# Nanobody replacements against a Tumebacillus repeat protein

The target is the tetratrico peptide repeat group 5 domain-containing protein from Tumebacillus.

Target sequence: MLSTTYHFLFDVEPALVCAHPDLDGLHCLAERLYQKGKLQQAEQLFLQALAHPELDVHTETKVSVLEHLGLIATRNKLYEDAVQYFELALQAIDQA

Starting nanobody, numbered sequentially along the chain: DVQLVESGGGLVHPGGSLRLSCAASGRTSNLMVMGWFRQAPGKDREFVAAIKRSGDSTYYADSVQGRFTISRDNDKNSVYLQMNSLKPEDTAVYYCAATYGLRGVPEPESYFYWGRGTQVTVSS

The two are predicted to dock like this:
Amino acid sequence: MLSTTYHFLFDVEPALVCAHPDLDGLHCLAERLYQKGKLQQAEQLFLQALAHPELDVHTETKVSVLEHLGLIATRNKLYEDAVQYFELALQAIDQA
Amino acid sequence: DVQLVESGGGLVHPGGSLRLSCAASGRTSNLMVMGWFRQAPGKDREFVAAIKRSGDSTYYADSVQGRFTISRDNDKNSVYLQMNSLKPEDTAVYYCAATYGLRGVPEPESYFYWGRGTQVTVSS
Repeated sequence: MLSTTYHFLFDVEPALVCAHPDLDGLHCLAERLYQKGKLQQAEQLFLQALAHPELDVHTETKVSVLEHLGLIATRNKLYEDAVQYFELALQAIDQA
Repeated sequence: DVQLVESGGGLVHPGGSLRLSCAASGRTSNLMVMGWFRQAPGKDREFVAAIKRSGDSTYYADSVQGRFTISRDNDKNSVYLQMNSLKPEDTAVYYCAATYGLRGVPEPESYFYWGRGTQVTVSS
């Protein structure tokens, strides 16, 4: 399973997977890819984090994921898309 | 997780109309796009239409533009595809799909969840 994930994650090295393949590890890796400017790879991992069944009980992680997706959309000049992600982040904060 | 259940398929004569429905259940609050794909026998799954969470941002394949209308009912977590002026070329299994992403809307790889499909047959 992880070998298929390596190809999907592009240039991510297996030894750099943060913690383990749970939600925190996925979020950590996505942030590292974002910081390295690998925006498309980071976006895919942030989207996988949104699909994670436990995200909704981890409000701080959910807000971080949504904010990064908004920032990635902004960097891609997709400003209307960015607003939608930022609005979801605000809703998650309000519902906490 | 998220389940998508399509309905409304059937047999119709050319020039006729059908309305497809897709109901989403489960973890639906973060879904950003829902849409429809179709697959004819022996062909690849192709994009038909999609709608963003806002309800006013819609996308259509060129082949259905002007004949099909997608709409959304957020209270029911449902999307609808009104198909008018149906042609034999529209014969396919129609799949509802949903995703959290806003890029690559026509690409099937962008969608996390898929329904089982509903058959639409346009025949004399």

All structures and binding outcomes here are computed predictions, untested by experiment.

## Round 1: R27N and Y113W

What happens with R27N in the binder's CDR1 and Y113W in its CDR3?

The pair is predicted to diminish binding, so the starting design remains the reference, the one to beat. Binder R27 hydrogen-bonds to the backbone of target L50, A51 and H52 and forms a salt bridge with D56, while binder Y113 grazes A51. The variant cannot be placed reliably, perhaps because asparagine lacks arginine's reach and charge.

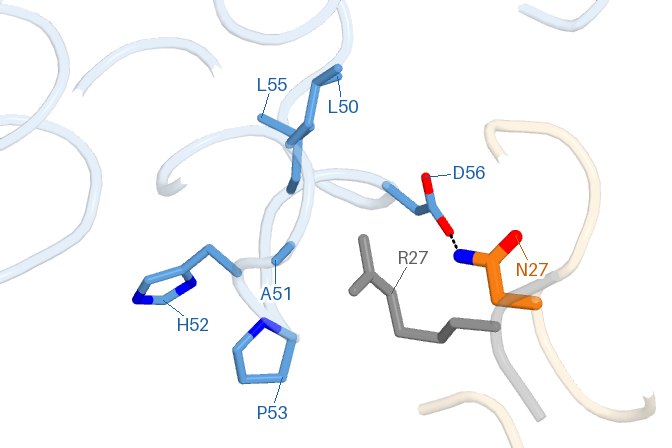
R27N beside target L50, A51, H52 and D56, with the old side chain gray, the new one orange and target residues blue. Throughout, dashed lines are the polar contacts of just the one model drawn; the discussion ignores those that don't recur across predictions.

## Round 2: S54F

How does S54F in CDR2 fare?

It comes out ahead in the prediction and becomes the reference. Serine only brushes target Q84, whereas phenylalanine lies against Q84, E87, L88 and Q91, with a backbone hydrogen bond to Q84. Binder N30 also gains hydrogen bonds to target D56 and K62, so the benefit may not come from the ring itself.

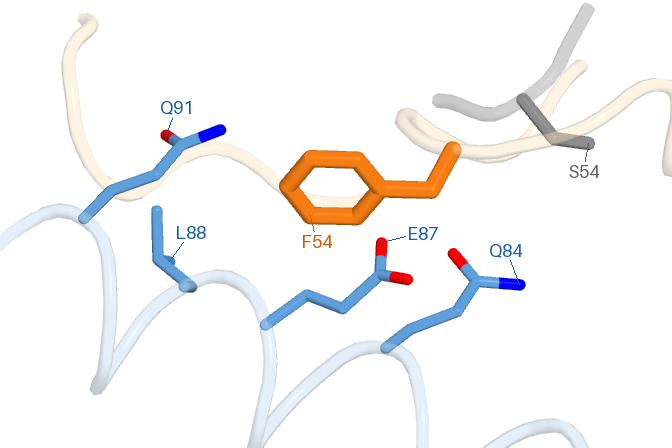
S54F with target Q84, E87, L88 and Q91.

## Round 3: R53L

What does the neighboring replacement R53L do?

It gives a poorer predicted binder. Arginine only skims target Q84, L88 and Q91, and leucine finds no lasting contact. The cost may be indirect: binder N30 loses its hydrogen bonds, and binder F54 leaves target E87.

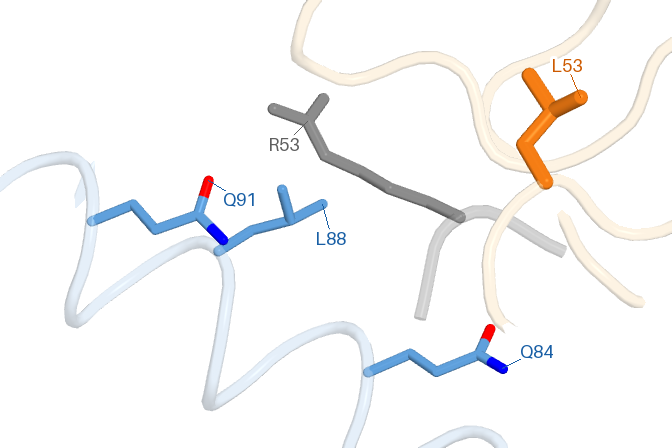
R53L near target Q84, L88 and Q91.

## Round 4: R53G and L102N

How does R53G perform alongside L102N in CDR3?

The variant is inferior by the score. Binder L102 rests against target D81, Q84 and Y85. Asparagine adds a hydrogen bond to D81 but gives up Q84 and a backbone hydrogen bond to Y85, and binder N30 again loses its bonds. Either replacement could be responsible.

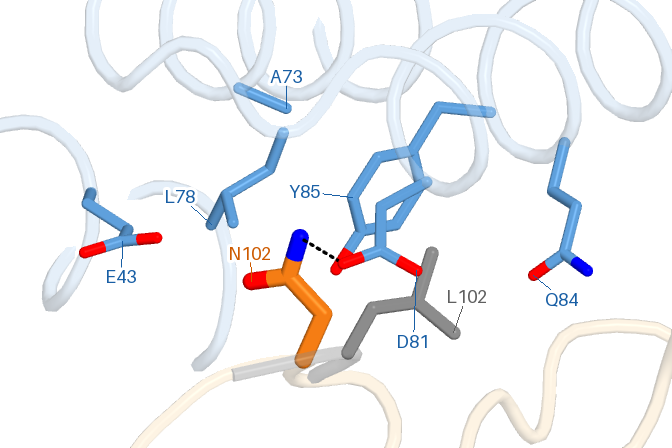
L102N among target D81, Q84 and Y85.

## Round 5: N30D and F112D

What follows from adding two aspartates, N30D and F112D?

The design falls far behind in the prediction. Binder D30 forms a salt bridge with target K62 but sits near the like-charged D56. Binder F112 covers target L47 and A51, a nonpolar patch that aspartate abandons.

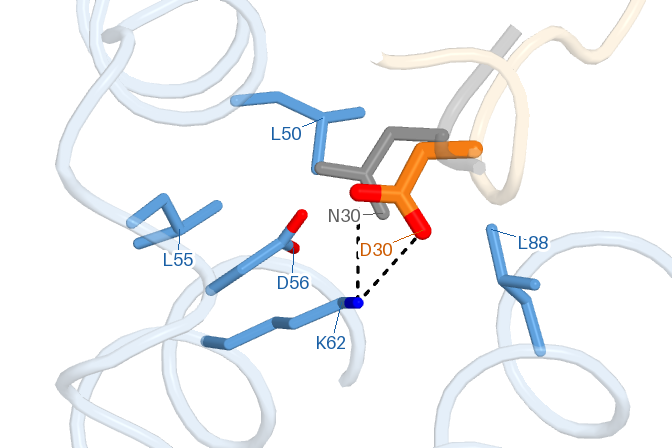
N30D near target L50, D56, K62 and L88.

## Round 6: N30D

And what about N30D alone?

It is predicted to diminish binding, though less severely. Repulsion from target D56 plausibly outweighs the salt bridge to K62. The comparison suggests that F112D adds its own penalty in round 5.

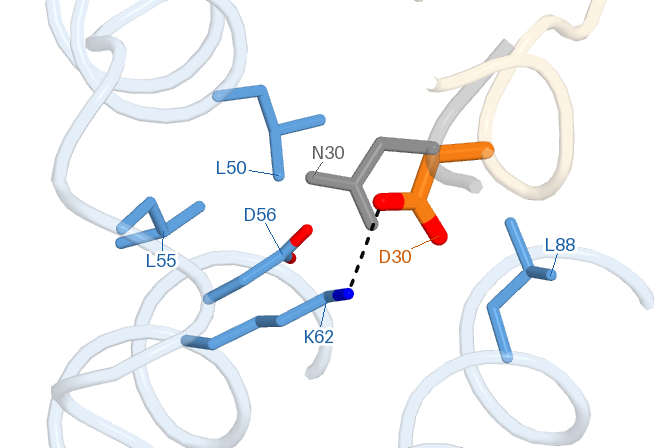
N30D beside target D56 and K62.

## Round 7: R53I and S57G

Where do R53I and S57G leave the design?

They leave it behind the reference in the prediction. Both original residues lightly touch target Q84, and neither successor holds a contact. As with the other R53 replacements, binder N30 loses its hydrogen bonds, hinting that this arginine supports the overall pose.

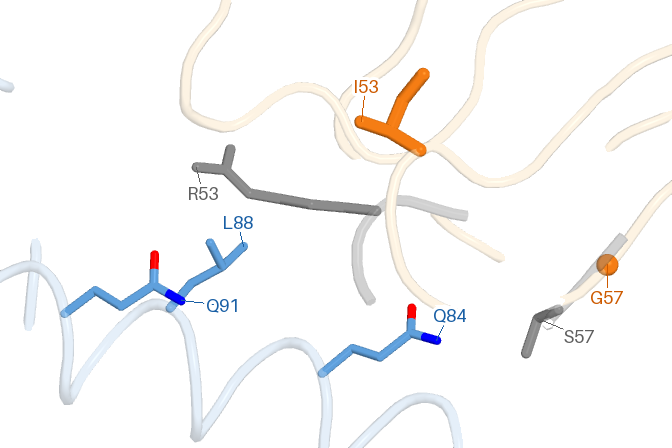
R53I and S57G with target Q84, L88 and Q91.

## Round 8: S29N and G101W

What is the effect of S29N with G101W?

The result is a much poorer predicted binder, with no dependable pose. Binder S29 grazes target D56, K62 and L88, and binder G101 sits just beside target L47 and Y85. Tryptophan may not fit there, although its effect is not isolated.

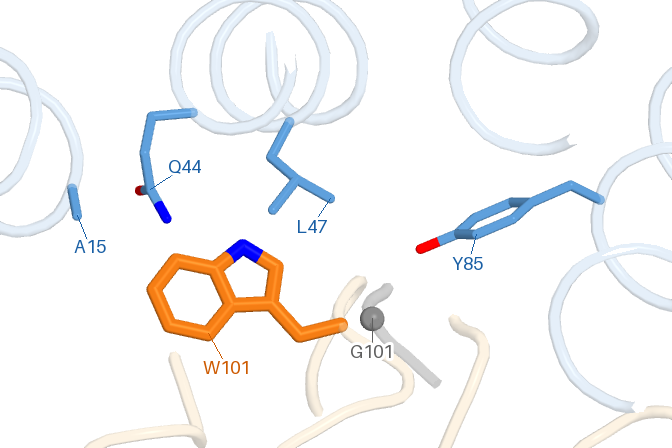
G101W near target Q44, L47 and Y85.

## Round 9: G101P and L102D

How does CDR3 respond to G101P and L102D?

The pair is far inferior by the score, and no trustworthy complex emerges. Proline may restrict a loop shape that glycine allows, while aspartate would bring negative charge to where leucine meets target D81.

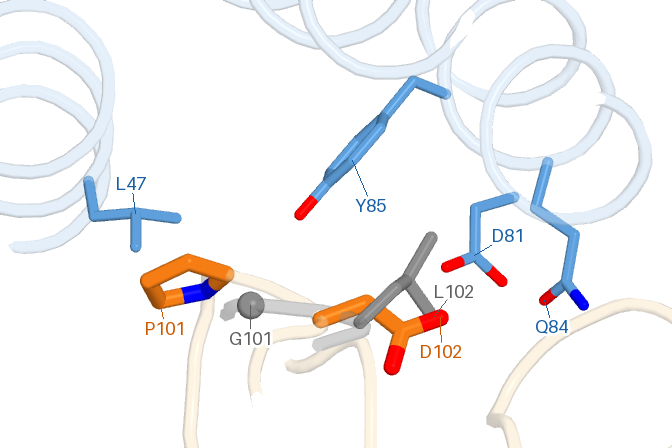
G101P and L102D, laid onto the reference pose, with target L47, D81, Q84 and Y85.

## Round 10: K52N

What does K52N in CDR2 change?

It is predicted to diminish binding sharply. Lysine forms a salt bridge with target D81 and leans on Q84. With the shorter, neutral asparagine, the binder's placement becomes uncertain, suggesting that this charge pair is an anchor.

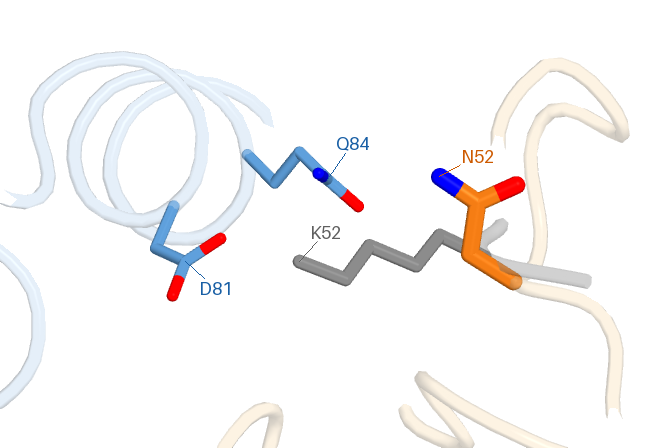
K52N with target D81 and Q84.

## Round 11: N30S and L102F

How do N30S and L102F compare with the reference?

Together they are predicted to boost binding, and both are kept. Binder F102 retains packing against target D81 and Y85, while binder S30 gives up the hydrogen bonds to target D56 and K62. Binder R103 and F112 newly reach target Q40 and Q48, respectively, but other packing disappears, so the contacts do not clearly explain the gain.

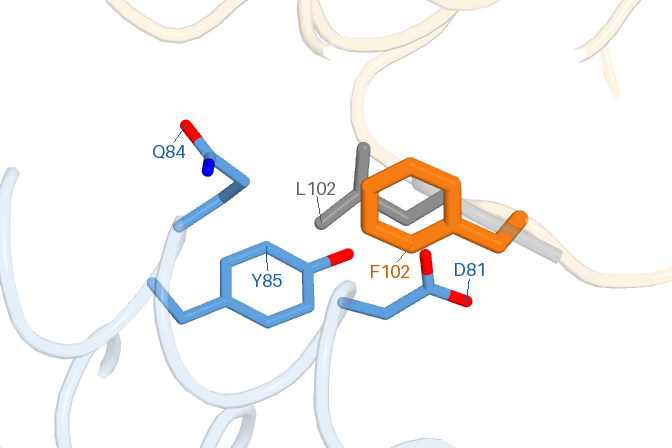
L102F against target D81, Q84 and Y85.

## Round 12: V33T and F54A

What comes of V33T with F54A?

The prediction is about level, and the reference stays. Binder position 33 has no stable contact either way. Alanine trades phenylalanine's packing against target Q84 for E80 and D81, so the ring appears dispensable.

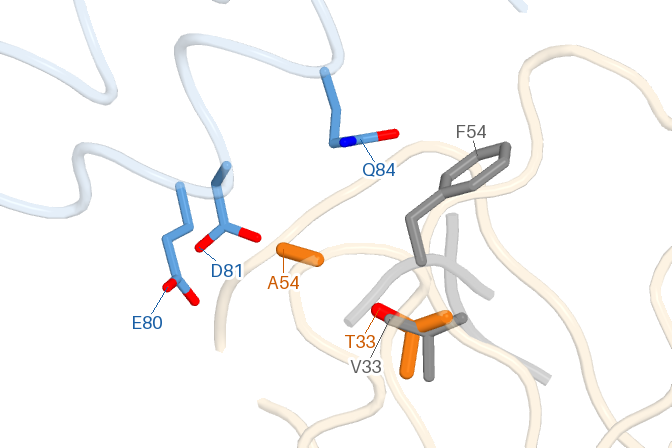
F54A and V33T with target E80, D81 and Q84.

## Round 13: R27H and F102Y

How do R27H and F102Y fare?

They come out far behind in the prediction. Histidine hydrogen-bonds to target D56 but loses arginine's salt bridge and its bonds to the L50 and H52 backbone. Tyrosine adds hydrogen bonds to target E43 and N76. Losing arginine may dominate, though burying a hydroxyl could also cost.

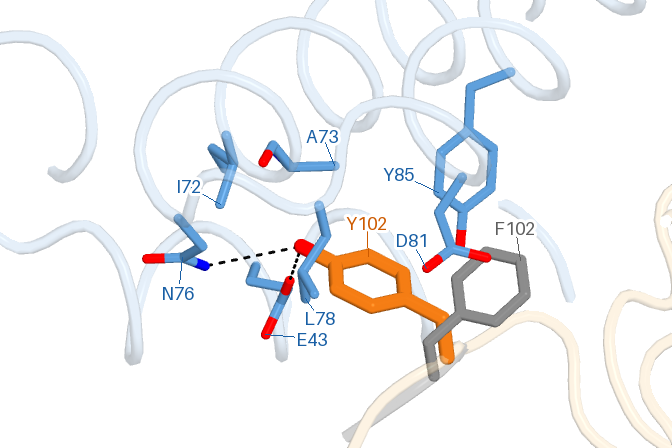
F102Y among target E43, N76, D81 and Y85.

## Round 14: L31I, V33T, Y100L and P106R

What results from combining L31I, V33T, Y100L and P106R?

The combination is superior by the score and becomes the reference. Only position 100 steadily touches the target, where leucine preserves tyrosine's packing against L50 and A51 and its backbone hydrogen bond to Y85. An aliphatic side chain apparently suffices. Packing shifts elsewhere, but no single replacement can take the credit.

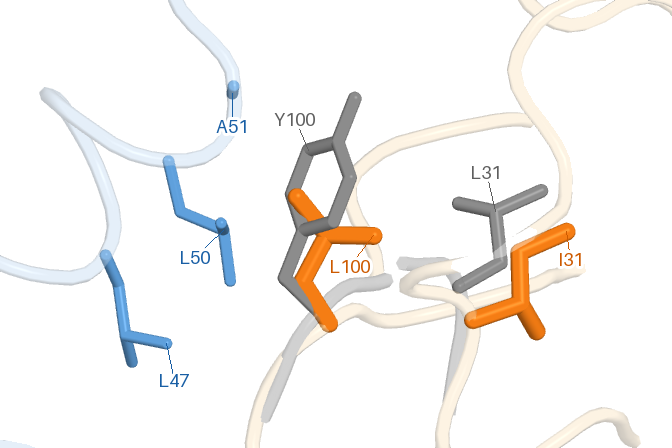
Y100L and L31I with target L47, L50 and A51.

## Round 15: G55S and R103Y

What do G55S and R103Y bring?

They make a far poorer predicted binder. Serine settles against target E80. Tyrosine keeps arginine's hydrogen bond to target N76 but forfeits the salt bridge with E43, a loss that extra packing probably cannot offset.

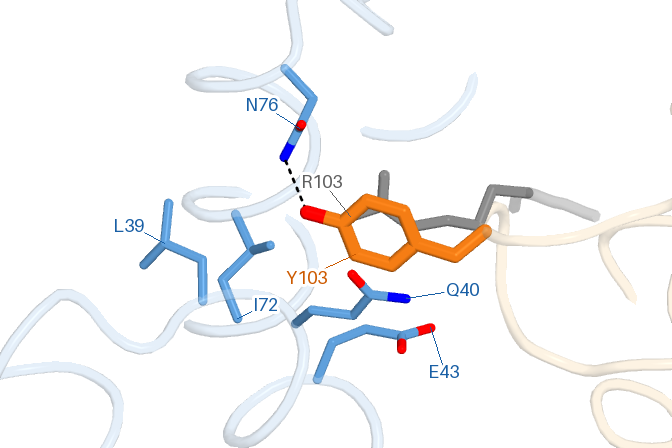
R103Y beside target Q40, E43 and N76.

## Round 16: F54L, G55K, L100K and Y113L

How does the set F54L, G55K, L100K and Y113L perform?

It is greatly inferior by the score and yields no reliable pose. In the reference, these binder positions meet target Q84, E80, the L50–A51 patch and A51, respectively. Charged K100 on that nonpolar patch is one plausible cause among several.

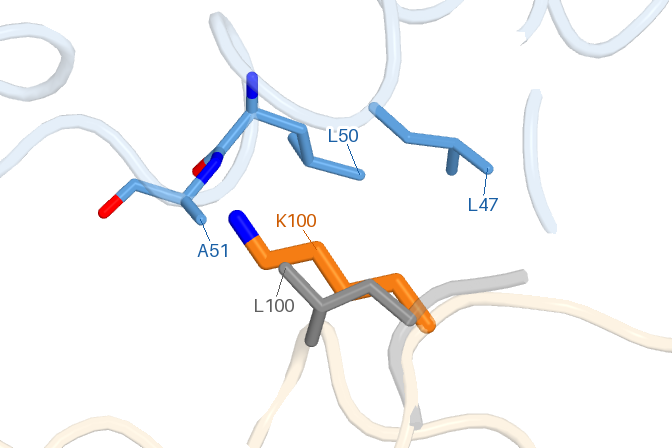
L100K, laid onto the reference pose, with target L47, L50 and A51.

## Round 17: F54A and F102I

What happens when F54A accompanies F102I?

This is a better predicted binder, and both replacements are kept. Alanine again swaps target Q84 for E80 and D81. Isoleucine releases target E43 and I72 but stays against A73, L78, D81 and Y85. Since F54A with V33T is level in round 12, the compact isoleucine may supply the gain, though the backgrounds differ.

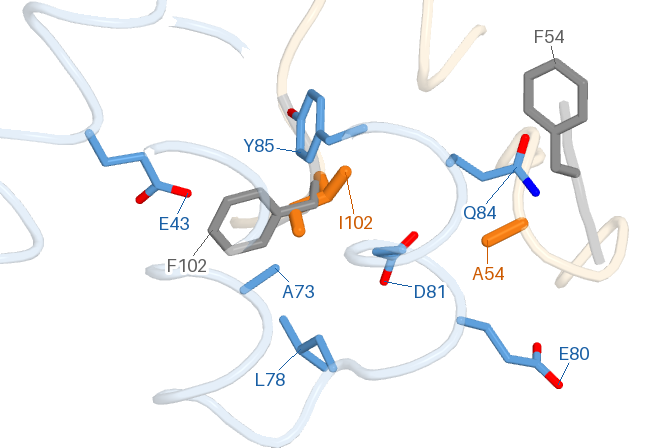
F102I and F54A with target A73, L78, E80, D81 and Y85.

## The resulting design

The round 17 design is the best overall, far ahead of the start in the prediction, with a confidently modelled interface. It carries N30S, L31I, V33T, S54A, Y100L, L102I and P106R.

Final sequence: DVQLVESGGGLVHPGGSLRLSCAASGRTSSIMTMGWFRQAPGKDREFVAAIKRAGDSTYYADSVQGRFTISRDNDKNSVYLQMNSLKPEDTAVYYCAATLGIRGVREPESYFYWGRGTQVTVSS

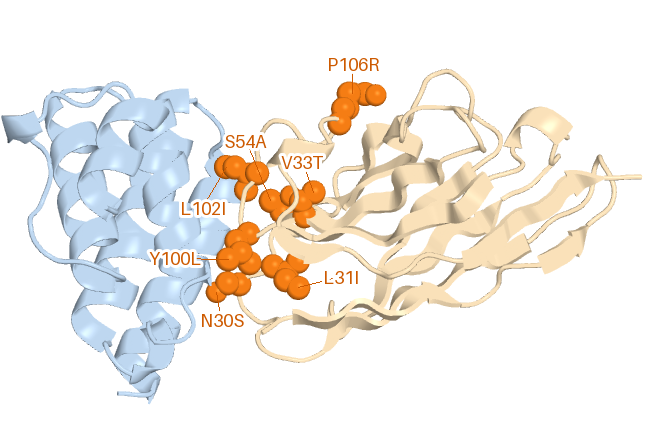
The final complex, with the target pale blue, the binder pale orange and side chains that differ from the start as orange spheres.

## What this target wants

The predictions favor long, positive side chains at binder R27, K52 and R103, paired with target D56, D81 and E43, respectively. Only K52 is tested alone.

They also favor nonpolar packing: binder L100 on target L50 and A51, binder I102 on target A73, L78 and Y85, and binder F112 on target L47 and A51. Binder M32, never varied, covers target Q84, Y85 and L88. Binder position 54 accepts alanine or phenylalanine, and R53 and G101 seem worth keeping despite their light contacts.

The predictions disfavor removing the salt bridges or placing an acid at binder position 30, next to target D56. Combined replacements also argue against charge at binder positions 100, 102 and 112, and against bulk or rigidity at 101.